# Fitting a minibinder to a DUF3788 family protein

This site asks a binder to cover aromatic rings while accommodating the charges beside them. Phenylalanine, tyrosine and tryptophan lie across the target's strands and loops, interspersed with lysine, arginine and acidic groups. Burying the rings can be favorable, but stripping water from an unpaired charge is costly.

The target is a DUF3788 family protein from candidate-phylum bacteria: MKSEDPTKLITGLINFIRFAYSPEEKTKESKEGEKTIFFRKGGKSLCYIETKNGVYTVTVVIGASLNEKVQQADISLKAKDIFKKAKQFHDGKWLFFEIKTNRDIDDVKSLLAIKRPLRKK

The starting design is a 93-residue minibinder: DKLVDALLEKLENIPENQINLVLDDYGERFPSKDPPTYRKFLKKLLTRLLKKMKSTKKNGKEAKDDGSSEERMTKIYEAILSKIKTLEYELAQ

Nothing here has been assayed; all structures and effects on binding are a model's predictions. The binder meets the target mainly through its first two helices and the loop between them. Each round edits the current lead, initially the starting design, and is judged against it.

## Round 1: Q18K

Binder Gln18, in helix 2, rests against target Phe96. Lysine here is predicted to strengthen binding, and Q18K enters the current lead. Lys18 keeps the ring contact and adds a salt bridge to target Glu50, while binder Ile14 gains contact with target Trp94 and Phe96. Lysine probably suits the spot because its hydrocarbon stem can lie on the ring while its amine reaches the acid.

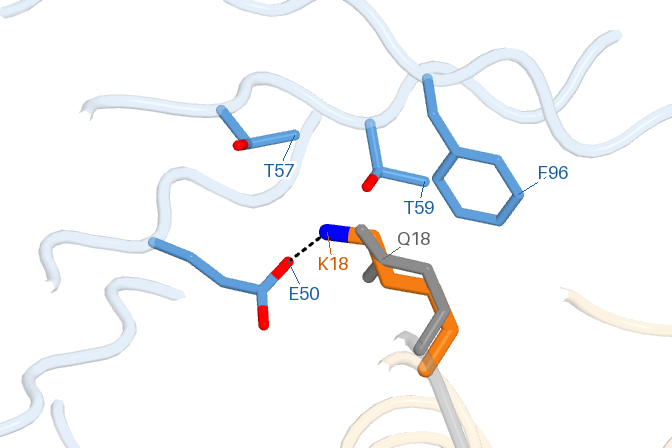
Q18K beside target Glu50 and Phe96, with the old side chain gray, the new one orange and target residues blue. In every panel, a dashed line is a polar contact in that particular model; the discussion ignores those that don't recur across predictions.

## Round 2: K10R

Binder Lys10, in helix 1, lies against target Phe89 and Trp94 and pairs with Asp91. The arginine variant is inferior by the score and is dropped. Arg10 keeps all three partners, but binder Ile14 loses target Phe89. The broader guanidinium group may disturb its neighbor in this setting.

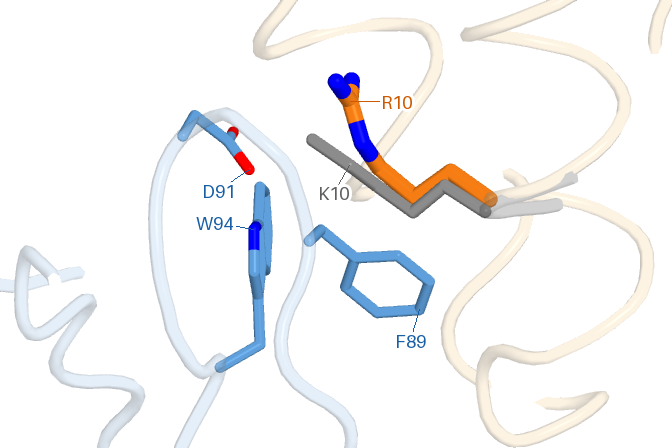
K10R with target Phe89, Asp91 and Trp94.

## Round 3: E9D+L21F+E28M+R29Q

Binder Glu9 grazes target Phe89, and Leu21 sits among target Phe38, Tyr48, Glu50, Thr59 and Trp94. Binder Glu28 pairs with target Lys26 and Lys28, and Arg29 with Asp91. The set is predicted to weaken binding greatly.

Asp9 gains a salt bridge to target Lys87, and Phe21 trades Glu50 for Thr36. Met28 lies against target Lys26 and Phe38, while Gln29 has no lasting partner. Lost ion pairs or the bulkier ring could be responsible.

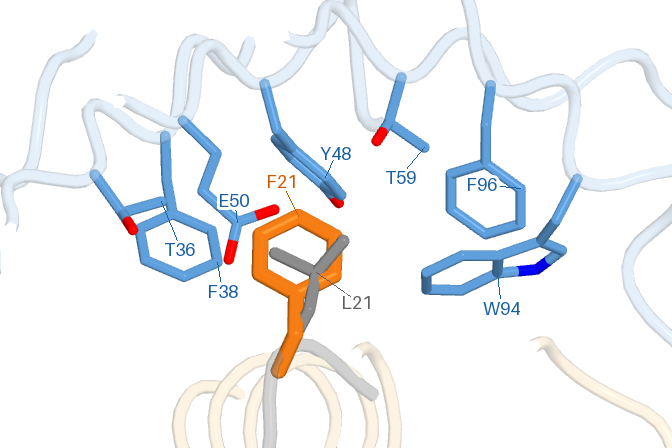
L21F among target Thr36, Phe38, Tyr48, Thr59 and Trp94.

## Round 4: E9D+K10R+I14L+E28L

Binder Glu9 skims target Phe89, Lys10 pairs with Asp91, and Ile14, in the loop, touches Phe89, Trp94 and Phe96. Binder Glu28 bridges target Lys26 and Lys28. This combination is superior by the score, and all four edits are kept.

Asp9 pairs with target Lys87 and touches Phe89, Arg10 holds Asp91, and Leu14 contacts all three rings. Leu28 exchanges the salt bridges for packing against target Lys26, Phe38 and Arg40, and binder Ala6 reaches target His90. Better nonpolar coverage may explain the gain. K10R, unfavorable alone, is at least tolerated in this company.

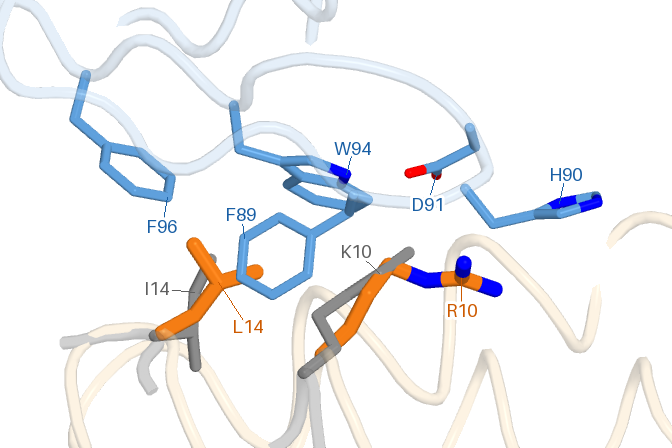
K10R+I14L with target Phe89, Asp91, Trp94 and Phe96.

## Round 5: L3E+T47V+K83R

Binder Leu3 only brushes target His90, while Thr47 in helix 3 and Lys83 in helix 4 have no regular target partners. Together the edits are predicted to strengthen binding, and they are carried forward.

Glu3 remains peripheral, Val47 stays off the interface, and Arg83 approaches the like-charged target Lys28, none of which explains the gain. The effect may be indirect, since binder Asp24 now pairs with target Lys28, and binder Arg29 with target Asp91.

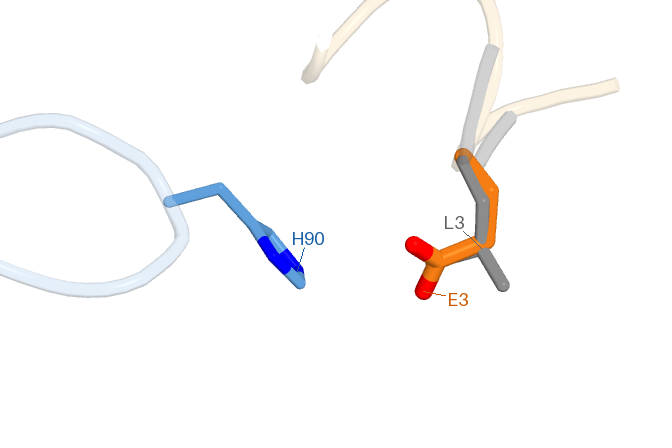
L3E beside target His90.

## Round 6: N13H+D24E+R29K

Binder Asn13 touches target Phe89, Asp24 meets Phe38 and pairs with Lys28, and Arg29 pairs with Asp91. The variant is inferior by the score. His13 adds a hydrogen bond to target Lys87 and Glu24 adds a salt bridge to Lys26, but Lys29 lets go of Asp91. That loss may outweigh the new polar contacts.

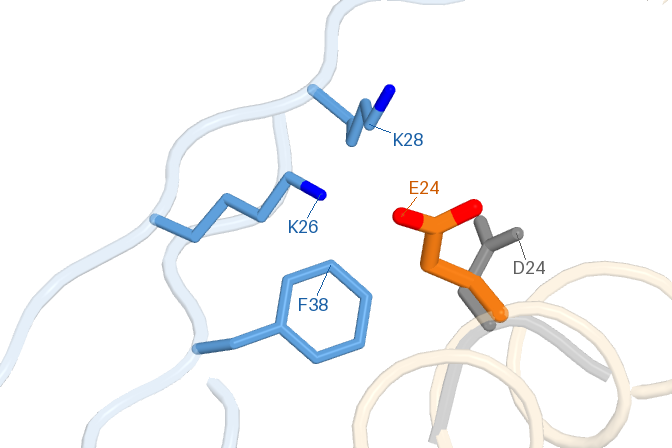
D24E with target Lys26, Lys28 and Phe38.

## Round 7: A6N+N13H+R29K

Binder Ala6 sits against target His90, Asn13 against Phe89 and Arg29 against Asp91. Predicted binding weakens sharply, and the model cannot place the binder reliably. The difference from round 6 could reflect adding A6N or omitting D24E.

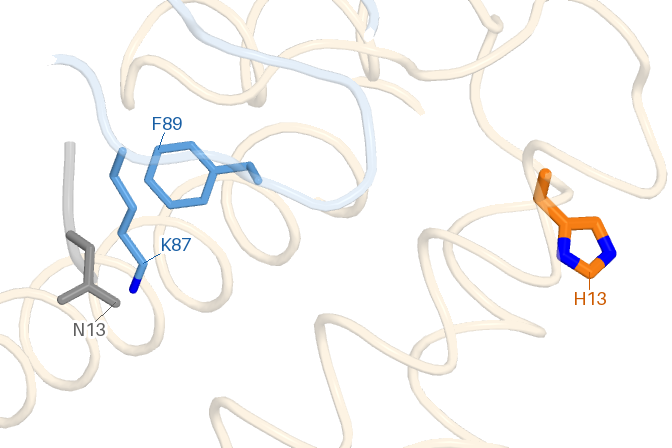
N13H near target Lys87 and Phe89, with the variant laid onto the earlier design's pose.

## Round 8: D9H+N13V+P15R

Binder Asp9 pairs with target Lys87 and, like Asn13, touches Phe89, while Pro15 lies against Phe96. By the score, the result is far inferior. No dependable binding geometry emerges. Removing both an acid and a proline that may shape the loop is a plausible cause.

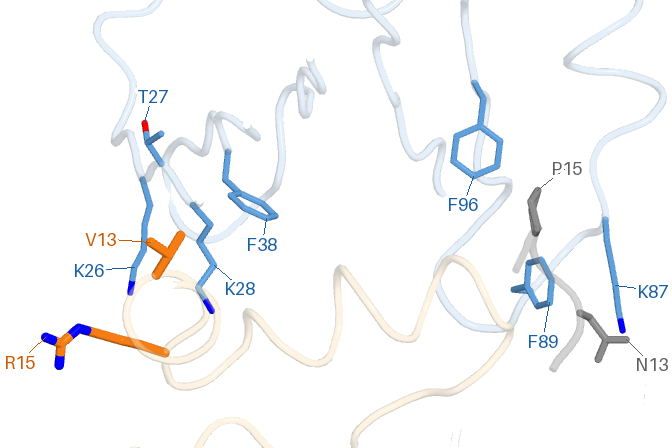
P15R+N13V with the variant overlaid on the earlier pose, showing target residues including Lys87, Phe89 and Phe96.

## Round 9: V22I

Binder Val22, in helix 2, contacts target Trp94. Adding a single carbon is predicted to weaken binding greatly, and the binder's placement becomes uncertain. Space beside the tryptophan may be tight, although no specific clash can be established.

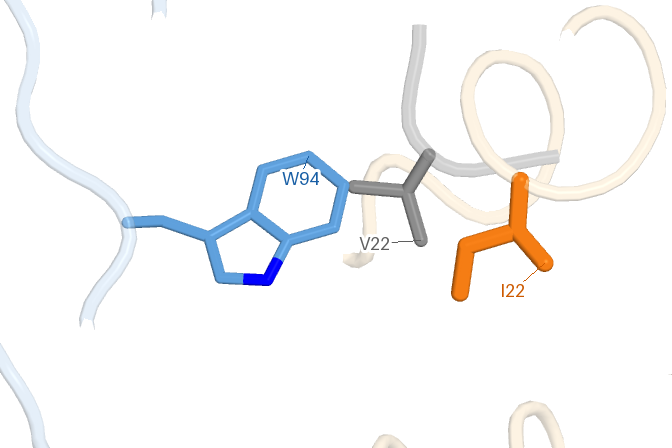
V22I beside target Trp94.

## Round 10: R29K

Binder Arg29 lies against target Asp91 and forms a salt bridge with it. Lysine proves far inferior by the score, despite keeping the charge.

Lys29 finds no stable partner and the binder shifts, with Ala6 leaving target His90, and Asp9 and Arg10 leaving Phe89. Arginine's reach and forked hydrogen bonding probably help hold the binder against this loop. The penalty was smaller in round 6, so context matters.

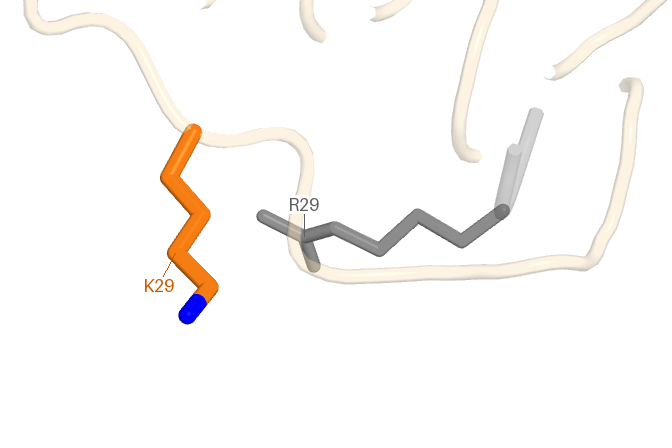
R29K with the old binder laid onto the new pose and no target residue close enough to draw.

## Round 11: N13Y+L14M+K18M

Binder Asn13 touches target Phe89, Leu14 spans Phe89, Trp94 and Phe96, and Lys18 pairs with Glu50. These edits are predicted to weaken binding substantially.

Tyr13 adds target Lys87 and Met14 keeps the three rings, but Met18 meets Thr57 and Phe96 without the salt bridge. Helix 1 also loses several contacts. The missing charge is a reasonable suspect given round 1, though it is not isolated here.

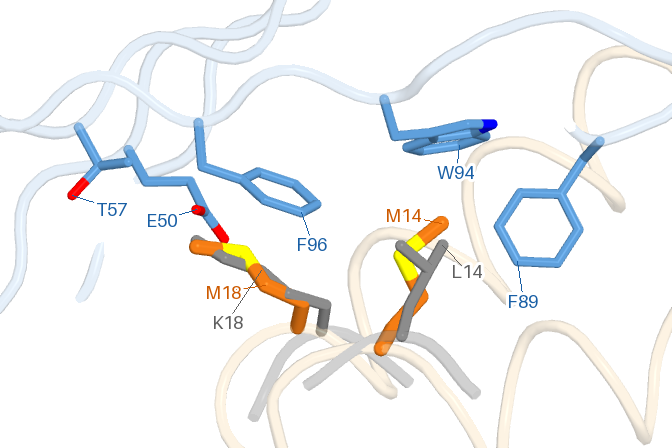
L14M+K18M with target Glu50, Thr57, Phe89, Trp94 and Phe96.

## Round 12: L14Y+L21Y+D25K+L28N

Binder Leu14 and Leu21 cover much of the aromatic surface, and Leu28 meets target Lys26, Phe38 and Arg40. Binder Asp25 pairs with target Arg40 and hydrogen-bonds to Tyr48. The variant is far inferior by the score, with no trustworthy docking arrangement. The tyrosines may crowd the interface, and Lys25 could repel target Arg40.

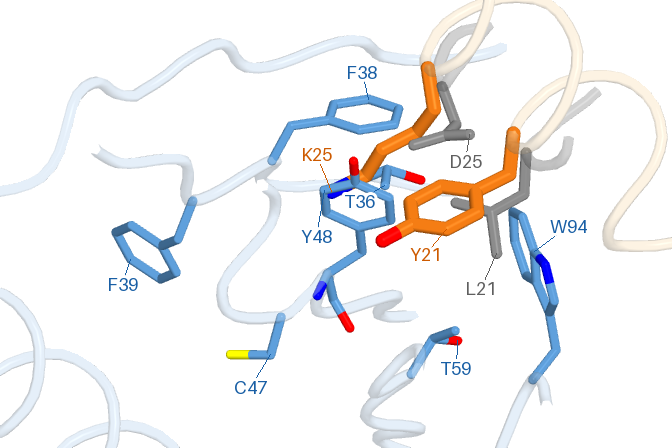
L21Y+D25K near target Phe38, Tyr48, Thr59 and Trp94, with the variant superposed on the earlier pose.

## Round 13: L14M+D24E+R29P

Binder Leu14 covers three target rings, while Asp24 pairs with target Lys28 and Arg29 with Asp91. A large weakening of binding is predicted. Met14 retains the rings, but Glu24 touches target Lys28 and Phe38 without a salt bridge, and Pro29 disengages. Beyond the two lost ion pairs, proline may distort helix 2.

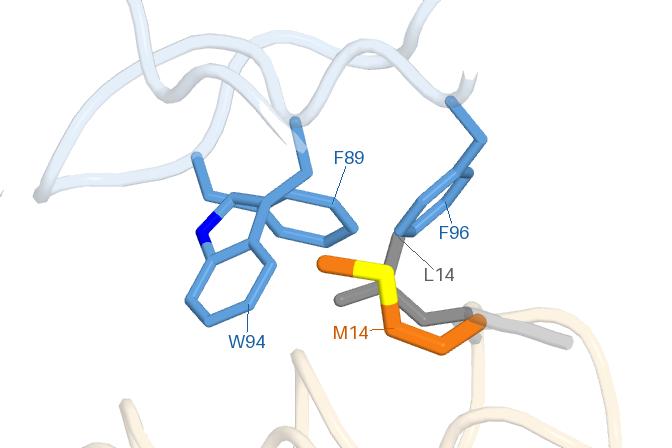
L14M against target Phe89, Trp94 and Phe96.

## Round 14: D9T+R10H+K18T+D25M

Binder Asp9, Arg10, Lys18 and Asp25 form salt bridges with target Lys87, Asp91, Glu50 and Arg40, respectively. Their replacement is far inferior by the score. The modelled complex is too uncertain to assign contacts, plausibly because four pairs that orient the binder disappear at once.

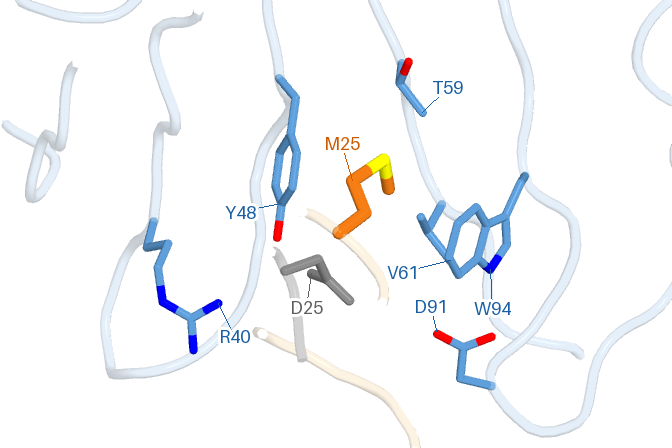
D25M among target Arg40, Tyr48, Asp91 and Trp94.

## Round 15: L14M+D24E+R29L

Binder Leu14 lies on target Phe89, Trp94 and Phe96, with Asp24 paired to target Lys28 and Arg29 to Asp91. This set is predicted to weaken binding greatly.

Met14 keeps its rings, Glu24 lacks the salt bridge, and Leu29 only grazes target Arg40. Binder Asn13 gains a hydrogen bond to target Lys87, while Ala6 loses His90. Since leucine suits helices, proline's backbone effect is unlikely to be the whole explanation for round 13.

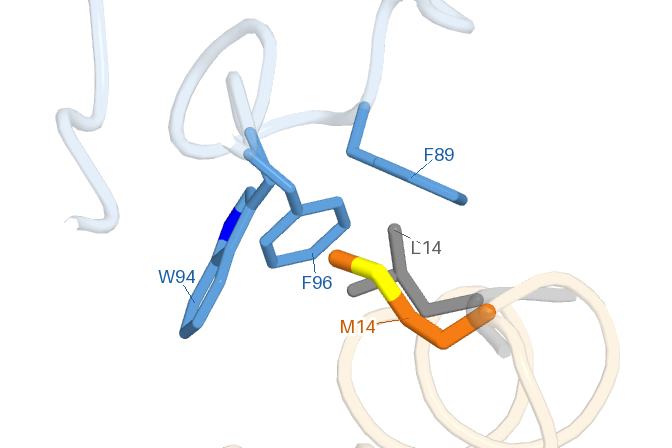
L14M with target Phe89, Trp94 and Phe96.

## Round 16: A6S+R10H+D24F

Binder Ala6 contacts target His90, Arg10 pairs with Asp91, and Asp24 with Lys28. The score rates the variant far inferior.

Ser6 scarcely reaches target His90, His10 offers hydrogen bonds to Asp91 and Trp94, and Phe24 lies against Lys26, Lys28 and Phe38. Binder Leu21 also loses target Trp94. The new contacts apparently do not repay the loss of two salt bridges.

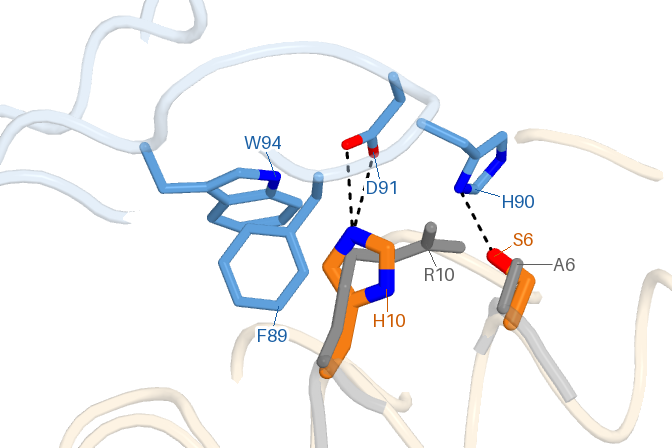
R10H+A6S with target Phe89, His90, Asp91 and Trp94.

## Round 17: V22T

Binder Val22 rests on target Trp94. Threonine leaves predicted binding essentially unchanged, and the current lead keeps valine. Thr22 makes only a glancing contact with the ring. As threonine is close to valine in shape, this and round 9 suggest that size matters more here than hydrophobicity.

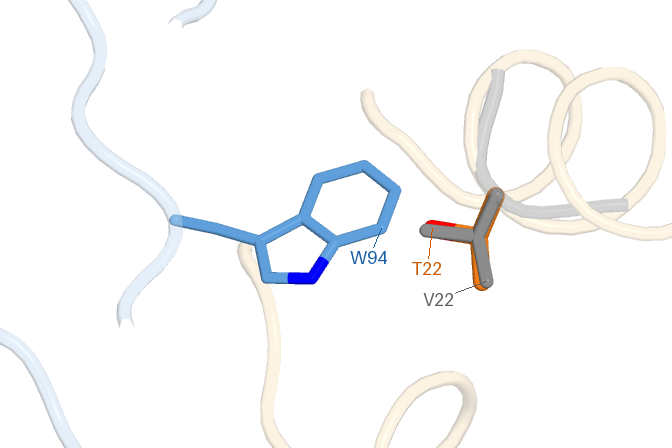
V22T beside target Trp94.

## Round 18: R10K+V22I+L28E+E78K

Binder Arg10 pairs with target Asp91, Val22 touches Trp94, and Leu28 meets Lys26, Phe38 and Arg40. Binder Glu78, in helix 4, is off the interface. The variant is inferior by the score.

Lys10 keeps its partners, Glu28 bridges target Lys26 and Lys28, and Lys78 remains unengaged. Binder Arg29 moves from target Asp91 toward the like-charged Arg40, which may contribute to the loss. Ile22 does fit against target Trp94 here, so any crowding in round 9 depends on the surrounding residues.

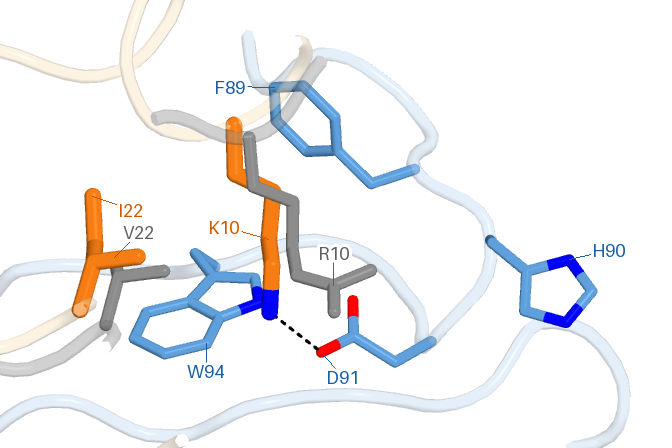
R10K+V22I with target Phe89, Asp91 and Trp94.

## Round 19: V22L+D24R+R29W

Binder Val22 contacts target Trp94, while Asp24 and Arg29 pair with target Lys28 and Asp91. The edits are predicted to weaken binding severely.

Leu22 keeps the tryptophan contact, Arg24 lies against target Lys28 and Phe38, and Trp29 meets target Glu24, Lys26, Phe38 and Arg40. Both salt bridges are gone, and binder Leu21 loses target Thr59 and Trp94. The added bulk seems to come at the expense of central packing and charge matching.

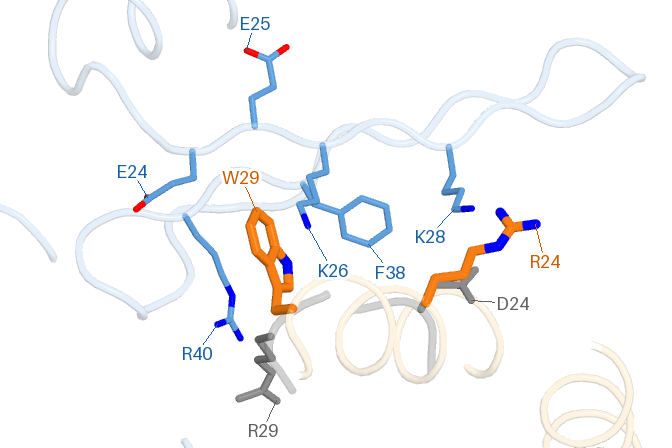
R29W+D24R near target Glu24, Lys26, Lys28, Phe38 and Arg40, with the old binder laid onto the new pose.

## What this target wants from a binder

The best design comes from round 5 and carries L3E+E9D+K10R+I14L+Q18K+E28L+T47V+K83R. It is far superior to the start by the score, and its interface is modelled with confidence.

Its sequence is: DKEVDALLDRLENLPENKINLVLDDYGLRFPSKDPPTYRKFLKKLLVRLLKKMKSTKKNGKEAKDDGSSEERMTKIYEAILSRIKTLEYELAQ

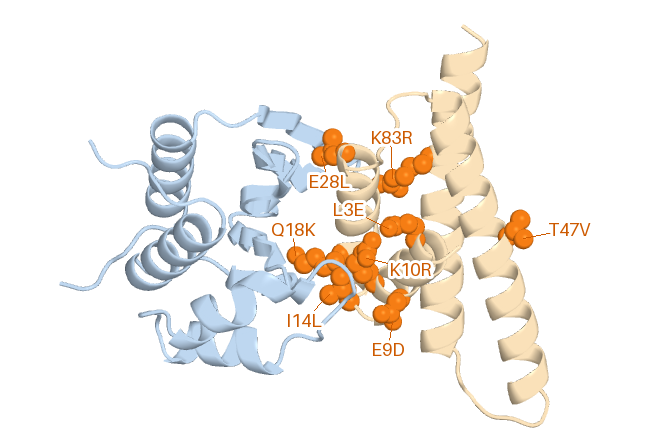
The final complex, with the target pale blue, the binder pale orange and side chains that differ from the start as orange spheres.

The predictions favor moderately sized nonpolar side chains over the target's rings. Binder Leu14 covers Phe89, Trp94 and Phe96, with Pro15 alongside. Binder Leu21 sits among Phe38, Tyr48 and Trp94, and Leu28 covers Phe38 and the neighboring basic side chains. Binder position 22 does best with compact valine or threonine, and Ala6 fits against target His90.

Around this core, the predictions favor matched charges: binder Lys18 for target Glu50, binder Arg29 and a basic residue at position 10 for target Asp91, and binder Asp9, Asp24 and Asp25 for target Lys87, Lys28 and Arg40, respectively. Single edits support Lys18, Arg29 and the size preference at 22; the other assignments rest mainly on contacts and combined edits.

The models argue against aromatic replacements at binder positions 14 and 21, extra bulk at 22, and trading these ion pairs for more nonpolar contact. Even lysine and arginine should not be assumed interchangeable, since a swap that keeps the charge can still shift the whole predicted pose.